An Antibody Fv Against an ATP-Cone Domain

Tyr80 is the most distinctive residue of this site: a broad aromatic ring on a helical surface otherwise rich in charge, with Tyr77 close by and nonpolar residues such as Leu37 and Val40 also in the site. The target is the ATP-cone domain-containing protein from Thermofilaceae, and the binder is an antibody Fv. Every structure and every outcome here is computed; no laboratory affinity measurement backs any of them. Binder residues carry the prefix H: or L: and are numbered sequentially along each chain; residues without a prefix belong to the target. Each round tests mutations on the reference, meaning the best design so far.

Target sequence: MSQRASRRTCPQGYFVNKVADIIARGARLEELQAVALEIVVSEVHLRGLLEVSAEEGMREDVESFLEEIDRAKKMIYRAYRVFVSEAKRTRVVRWR
Starting design, the first reference: VH: EVQLQQSGAELVKAGASVKLSCPASGLTLTNYLMHWVKQRPEQGLEWIGRIRPYTGETKFDPKFQGKATITADTSSNTAYLQLSSLTSEDTAVYYCARDISRSKTYWGQGTTLTVSS VL: DIQMTQSSSSFSVSLGDRVTITCKATEDVLLFLAWYQQKPGSAPRLLISGTSILQTGVPSRFSGSGSGKDYTLSITSLQTEDVATYYCQQYLNLPYTFGGGTKLEIK

Backbone model:
Amino acid sequence: MSQRASRRTCPQGYFVNKVADIIARGARLEELQAVALEIVVSEVHLRGLLEVSAEEGMREDVESFLEEIDRAKKMIYRAYRVFVSEAKRTRVVRWR
Amino acid sequence: EVQLQQSGAELVKAGASVKLSCPASGLTLTNYLMHWVKQRPEQGLEWIGRIRPYTGETKFDPKFQGKATITADTSSNTAYLQLSSLTSEDTAVYYCARDISRSKTYWGQGTTLTVSS
Amino acid sequence: DIQMTQSSSSFSVSLGDRVTITCKATEDVLLFLAWYQQKPGSAPRLLISGTSILQTGVPSRFSGSGSGKDYTLSITSLQTEDVATYYCQQYLNLPYTFGGGTKLEIK
């Protein structure tokens, strides 16, 4: 379907890659929060573009990027829950 | 000019099924996620689920798994919510909405469902 | 599931008041927090998304703030048309969940 568009829409999602890098480095809470804020702002702007865009190609590109954002949100949520769970386990594990 | 003109009030017997409709005008459903939300007077707002009309993919709150079915018909530009095995707890107003909680969210006017015993 | 709690079910307010409505989540919602206004007989109206981003057409007397688990909606100089019920809602993770609502009533 998207064969004629051989540009950078292949799996090089900006947000997905950014979140994956943060996780690979041993994510800190502040880094997860910062990328979440960046996503919030970007999502609002991209949704606005969909409402004013007249061109079908631009609409498809924006929709693809919004889907990538949804994937990145899921990655952030799962990483955050693991981070919180590990922090609780470390604090609670006490030896006799 | 975007409008979600939900179907009219329904009175249905317990144990039966009902299918509520949300025809859209001024927008093409395939471009947007369509959500359904339940509201009871004392219980507030509950998200039921959503559909991506282009692919037919759905997601649901686990509480509504087996109770609710969400579909879309792109040829009629209409989203649907079907509720099965109705009980008095299903008596509520049901809203359809485009792109809930994000910019440019549009809501239908709601359909009142009353389940009689 | 992430649960949302609005501790006050109603406020008695006067015109011109500054009103603050609070919302608490059971988990950090990472700024994916929305506020809705609903008047009797009408569908909810989205006021704020992303914690603090006002929707088009929403008066500037509305503002949102917060982080982590704690979020607020503020109305400066309350107007008669602001008498309504206000809901917070998280949209970080499915299922999306709403607070129980806070109703503003004129004294």

1. Q: Comment on whether H:D99N favours or disfavours binding to the target.
A: It is predicted to disfavour binding, strongly, so the reference stays. H:Asp99, in CDR-H3, forms a salt bridge with Arg47. The model finds no reliable placement for the asparagine variant, so its new contacts are unknown. Asparagine is similar in size but uncharged, and the lost charge pairing probably hurts.

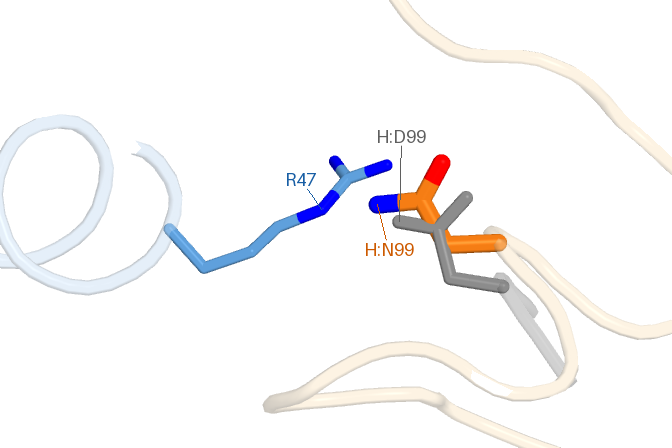
H:D99N beside target Arg47, with the old side chain in gray, the new one in orange and target residues in blue. In every panel, a dashed line is a polar contact in that particular model; the description keeps to bonds found in a majority of the models.

2. Q: Is the L:G50I variant a stronger binder?
A: No, it is predicted to be a much weaker one, and the reference is unchanged. L:Gly50, in CDR-L2, only grazes Val40. The variant's pose is too uncertain to read. Glycine has no side chain, so a bulky isoleucine may crowd this spot, greasy though the neighbourhood is.

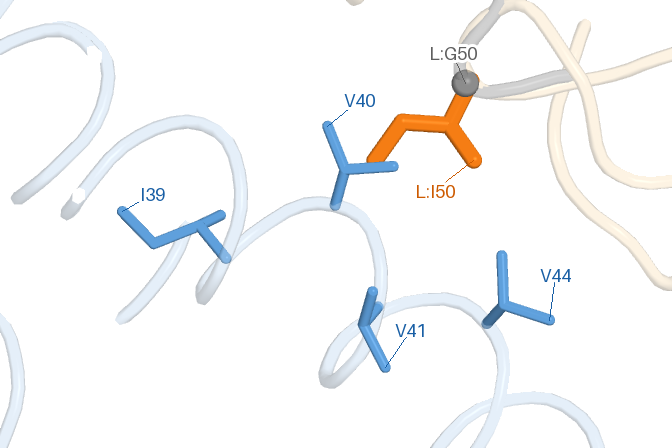
L:G50I, laid onto the earlier design's pose, near target Ile39, Val40, Val41 and Val44.

3. Q: Up, down or flat: how does H:Y32H affect binding?
A: Down, and by a wide margin, the model predicts; the reference holds. H:Tyr32, in CDR-H1, hydrogen-bonds to Arg59. No trustworthy pose emerges with histidine. Its ring is smaller and can carry a positive charge, which would probably sit poorly near an arginine.

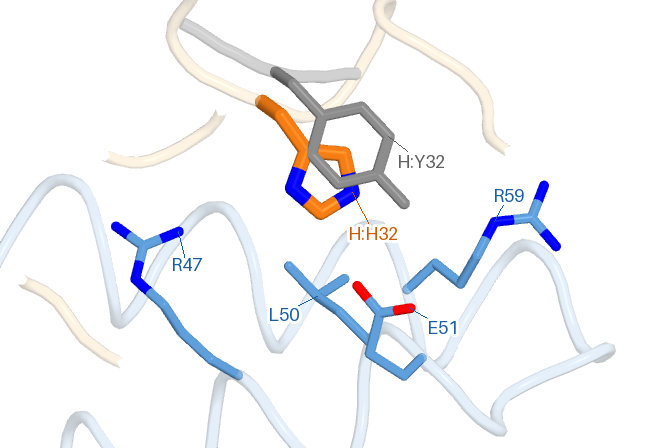
H:Y32H near target Arg47, Leu50, Glu51 and Arg59.

4. Q: Is binding lower or higher after L:I53W?
A: Lower, by a large predicted step, so the reference remains. L:Ile53, in CDR-L2, packs against Val40 and Val44. The tryptophan variant has no dependable pose. Its side chain is nonpolar enough for the two valines, so its sheer size is the likelier problem.

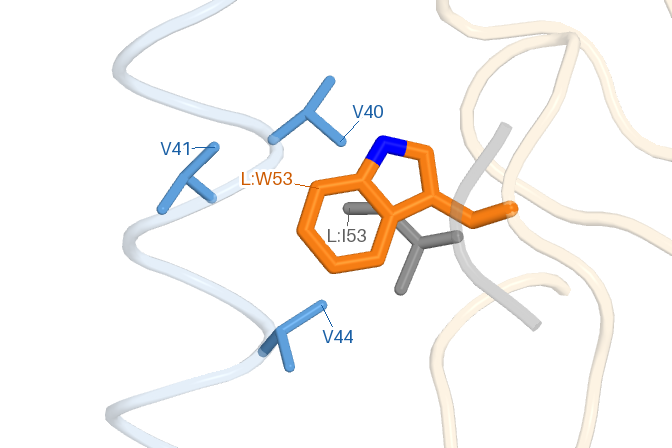
L:I53W near target Val40, Val41 and Val44.

5. Q: What is the binding outcome of L:D28E/Y96R?
A: A large predicted reduction; the reference stays. Both residues are in the light chain: L:Asp28, in CDR-L1, hydrogen-bonds to and packs on Tyr80, while L:Tyr96, in CDR-L3, lightly touches Lys73. The new pose is unclear, and the two effects cannot be separated. An arginine near Lys73 would place like charges together, which may contribute.

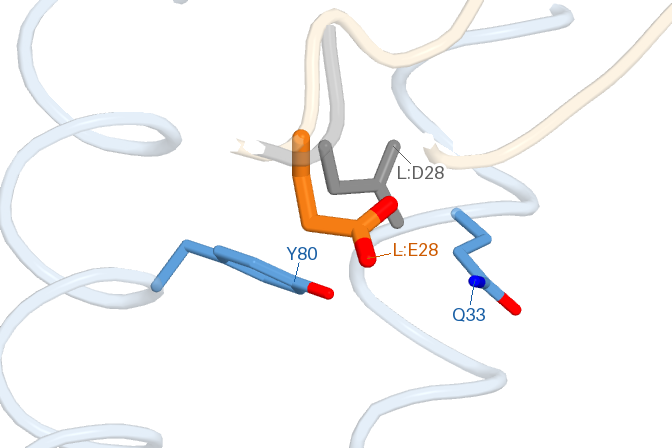
L:D28E, laid onto the earlier design's pose, near target Gln33 and Tyr80.

6. Q: True or false: L:N93K would boost the binder's affinity for the target.
A: False; affinity is predicted to fall sharply, and the reference is kept. L:Asn93, in CDR-L3, packs on Tyr77. The model cannot settle on a pose for the lysine variant. Lys73 is also part of this site, so an added positive charge may be unwelcome here.

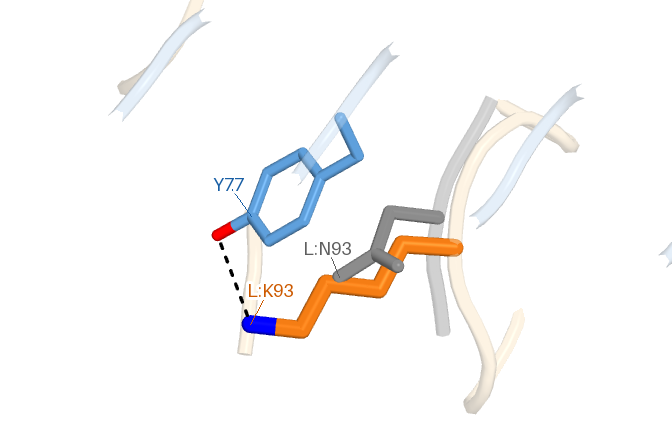
L:N93K near target Tyr77.

7. Q: Does L:F32Q favour or disfavour binding?
A: It disfavours binding heavily, by prediction, and the reference does not change. L:Phe32, in CDR-L1, packs on Ala36, Ile39, Val40 and Lys73. With glutamine the pose is no longer reliable. A polar side chain is probably a poor replacement for an aromatic ring in this largely nonpolar patch.

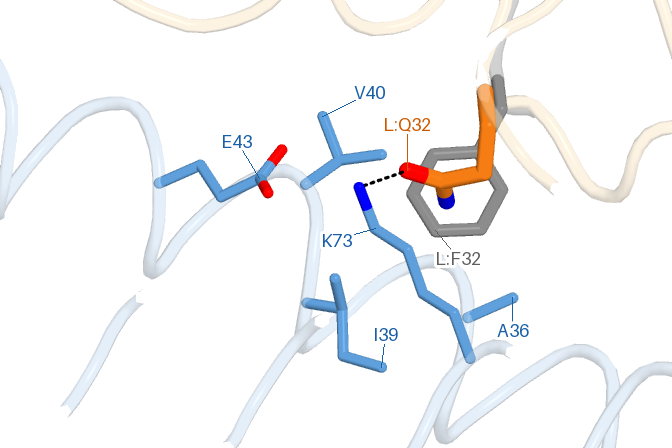
L:F32Q near target Ala36, Ile39, Val40, Glu43 and Lys73.

8. Q: Is the H:R98Y variant a stronger binder?
A: Yes, it is predicted to be stronger, and it becomes the reference. H:Arg98, in CDR-H3, makes a salt bridge with Glu51; H:Tyr98 has no lasting target contact. Instead, the whole pose shifts. H:Arg102 gives up its salt bridges with Glu43 and Asp70, while in CDR-H1 H:Thr30 and H:Asn31 gain hydrogen bonds to Glu63 and Glu67, and H:Tyr32 packs on Val62. The benefit may come from this rearrangement, since tyrosine's own contacts don't explain it.

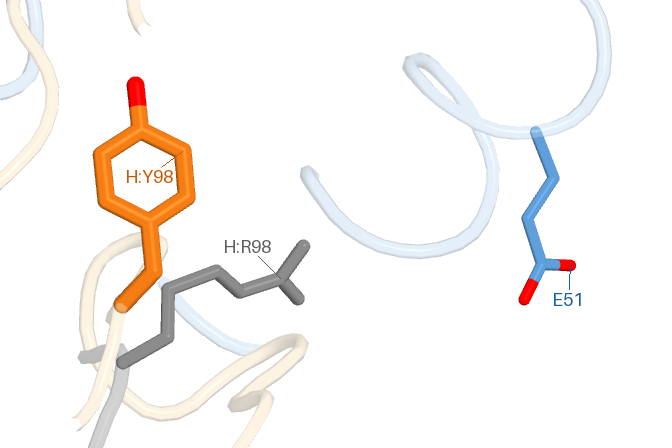
H:R98Y near target Glu51.

9. Q: Up, down or flat: how does H:S101A/L:I53F affect binding?
A: Up, with a large predicted gain, and the pair joins the reference. H:Ser101, in CDR-H3, packs on Leu66; H:Ala101 keeps that contact and adds Glu43. L:Phe53 still packs on Val40 and Val44, as isoleucine did, and nearby L:Thr56 gains a hydrogen bond to Glu51. Both mutations trade toward nonpolar or larger nonpolar surface, which plausibly suits these neighbours, but no variant shows which one matters more.

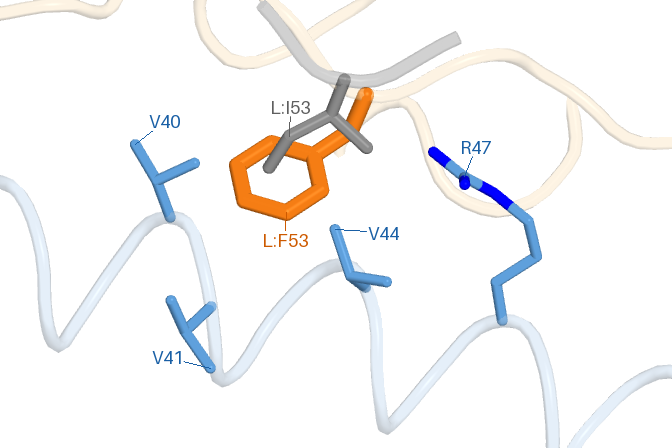
L:I53F near target Val40, Val41, Val44 and Arg47.

10. Q: Is binding lower or higher after L:D28M/L92W?
A: Lower, and by a lot, according to the prediction; the reference stands. L:Met28 packs on Leu29 and Tyr80 but loses aspartate's hydrogen bond to Tyr80. L:Trp92, in CDR-L3, extends leucine's packing on Tyr77 to Lys73 and Ile76. More contact does not bring a better predicted result here. The missing polar link is one possible cause, though the mutations are not tested apart.

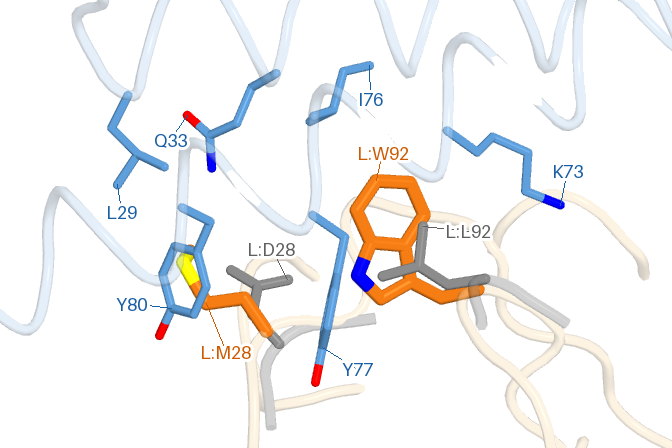
L:D28M/L92W near target Leu29, Gln33, Lys73, Ile76, Tyr77 and Tyr80.

11. Q: What is the binding outcome of H:K104L?
A: No meaningful shift is predicted, and the reference is retained. H:Lys104, in CDR-H3, only brushes Leu50 and Glu51, and H:Leu104 has no steady contact. The pose moves: H:Arg52 gains a salt bridge with Glu67, while H:Tyr32 swaps Val62 and Glu63 for Leu50. These gains and losses may roughly cancel.

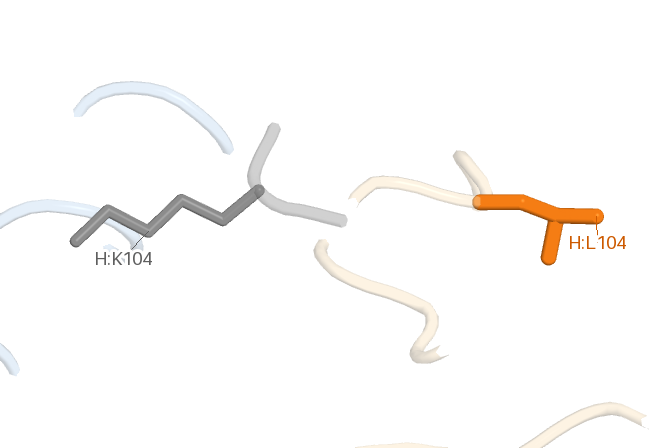
H:K104L, with the old binder laid onto the new pose and no target residue close enough to be drawn.

12. Q: True or false: L:D28N/F32Y would boost the binder's affinity.
A: False; a steep drop is predicted, so the reference carries on. L:Asn28 still packs on Tyr80 and bonds to it through its backbone, but aspartate's side-chain hydrogen bond is gone. L:Tyr32 keeps Val40 and Lys73 yet loses Ala36 and Ile39. The added hydroxyl may suit that nonpolar patch poorly, though the two mutations' shares stay unknown.

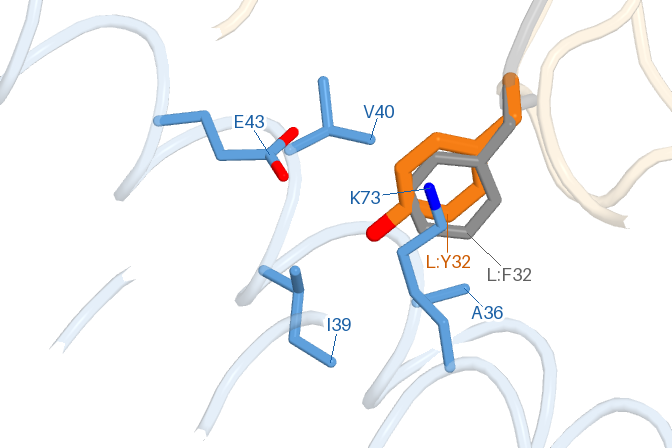
L:F32Y near target Ala36, Ile39, Val40, Glu43 and Lys73.

13. Q: Does H:K104F favour or disfavour binding?
A: It does neither, by prediction, and the reference stays. The lysine's faint touch on Leu50 and Glu51 disappears, and H:Phe104 finds no steady partner. The pose shifts again, with H:Arg52 exchanging a salt bridge with Asp70 for one with Glu63. A side chain with so little contact probably has little direct influence.

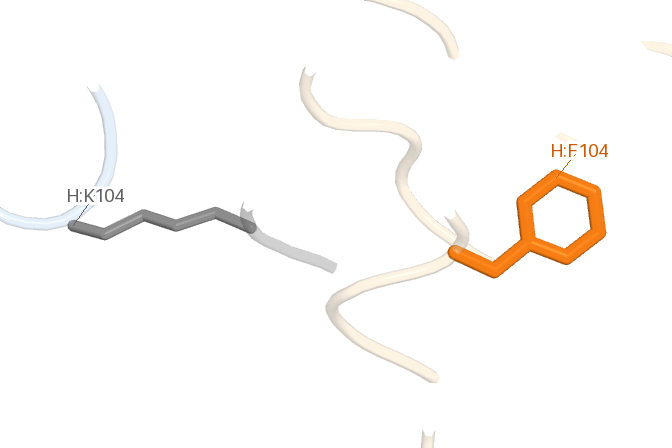
H:K104F, with the old binder laid onto the new pose and no target residue close enough to be drawn.

14. Q: Is the L:L30F variant a stronger binder?
A: Yes, stronger by prediction, and it becomes the reference. L:Leu30, in CDR-L1, packs on Tyr80 alone; L:Phe30 reaches Leu29, Leu32, Gln33, Ala36, Ile76 and Tyr80. Nearby, L:Asp28 gains a hydrogen bond to Gln33, and L:Glu27 moves its hydrogen bond from Tyr77 to Tyr80. The larger aromatic surface likely suits these mostly nonpolar neighbours better.

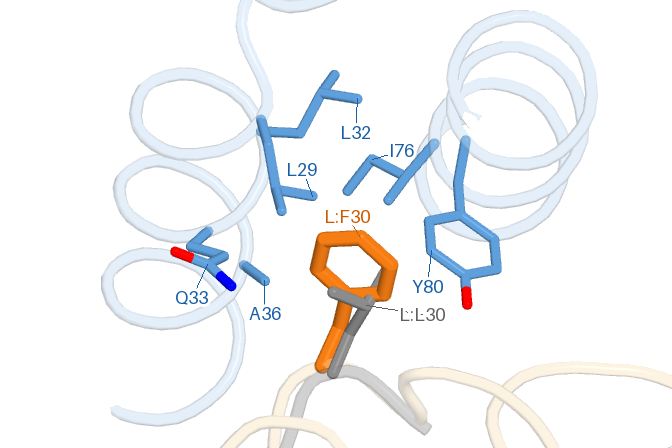
L:L30F near target Leu29, Leu32, Gln33, Ala36, Ile76 and Tyr80.

15. Q: Up, down or flat: how does H:Y54L/L:L31K affect binding?
A: Flat, the model predicts, and the reference is not replaced. H:Tyr54, in CDR-H2, barely reaches Arg59, and H:Leu54 has no steady contact. L:Leu31, in CDR-L1, packs on Leu37, whereas L:Lys31 only skims Leu37 and Val40. Both contacts are small to begin with, which may be why little changes.

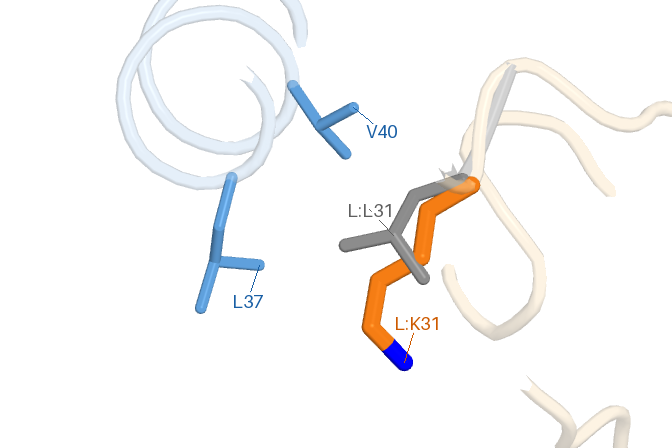
L:L31K near target Leu37 and Val40.

16. Q: Is binding lower or higher after H:T30Y?
A: Neither; it is predicted to be essentially the same, and the reference stays. H:Thr30, in CDR-H1, packs on Arg59 and hydrogen-bonds to Glu63. H:Tyr30 keeps the packing but loses the hydrogen bond. Its larger ring may offset that loss.

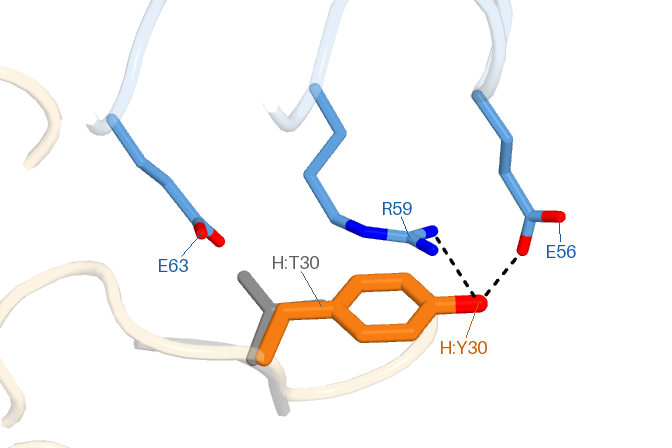
H:T30Y near target Glu56, Arg59 and Glu63.

The best design overall therefore carries H:R98Y/S101A and L:L30F/I53F, and is predicted to bind far better than the start.

Final design: VH: EVQLQQSGAELVKAGASVKLSCPASGLTLTNYLMHWVKQRPEQGLEWIGRIRPYTGETKFDPKFQGKATITADTSSNTAYLQLSSLTSEDTAVYYCAYDIARSKTYWGQGTTLTVSS VL: DIQMTQSSSSFSVSLGDRVTITCKATEDVFLFLAWYQQKPGSAPRLLISGTSFLQTGVPSRFSGSGSGKDYTLSITSLQTEDVATYYCQQYLNLPYTFGGGTKLEIK

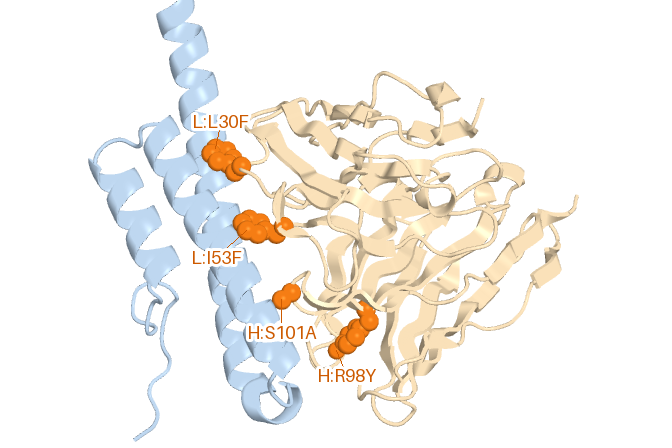
The whole final complex, with the target in pale blue, the binder in pale orange, and the side chains that differ from the start as orange spheres.

Q: What does this target want from a binder?
A: The predictions favor a light chain that presents aromatic, nonpolar side chains to the helices. Phenylalanine at L:32 suits the patch around Ala36, Ile39 and Val40; glutamine fares badly there, as does tyrosine, though only alongside L:D28N. Phenylalanine at L:30 is favored over leucine beside Tyr80. At L:53 it looks good against Val40 and Val44, but it arrives with H:S101A, and tryptophan fares badly there in the first reference. Aspartate at L:28 is the safest choice near Tyr80 and Gln33: glutamate, methionine and asparagine all lose, each with a partner mutation. The predictions also favor keeping L:Gly50 small and L:Asn93 uncharged.

On the heavy chain, tyrosine is favored over arginine at H:98, apparently through a changed pose. H:Tyr32 and H:Asp99 are worth keeping, though both are tested only before that shift. H:30 and H:104 tolerate the changes tried. Above all, the predictions advise against polar replacements at L:32, extra positive charge near Lys73, and the assumption that more contacts must mean a better predicted binder.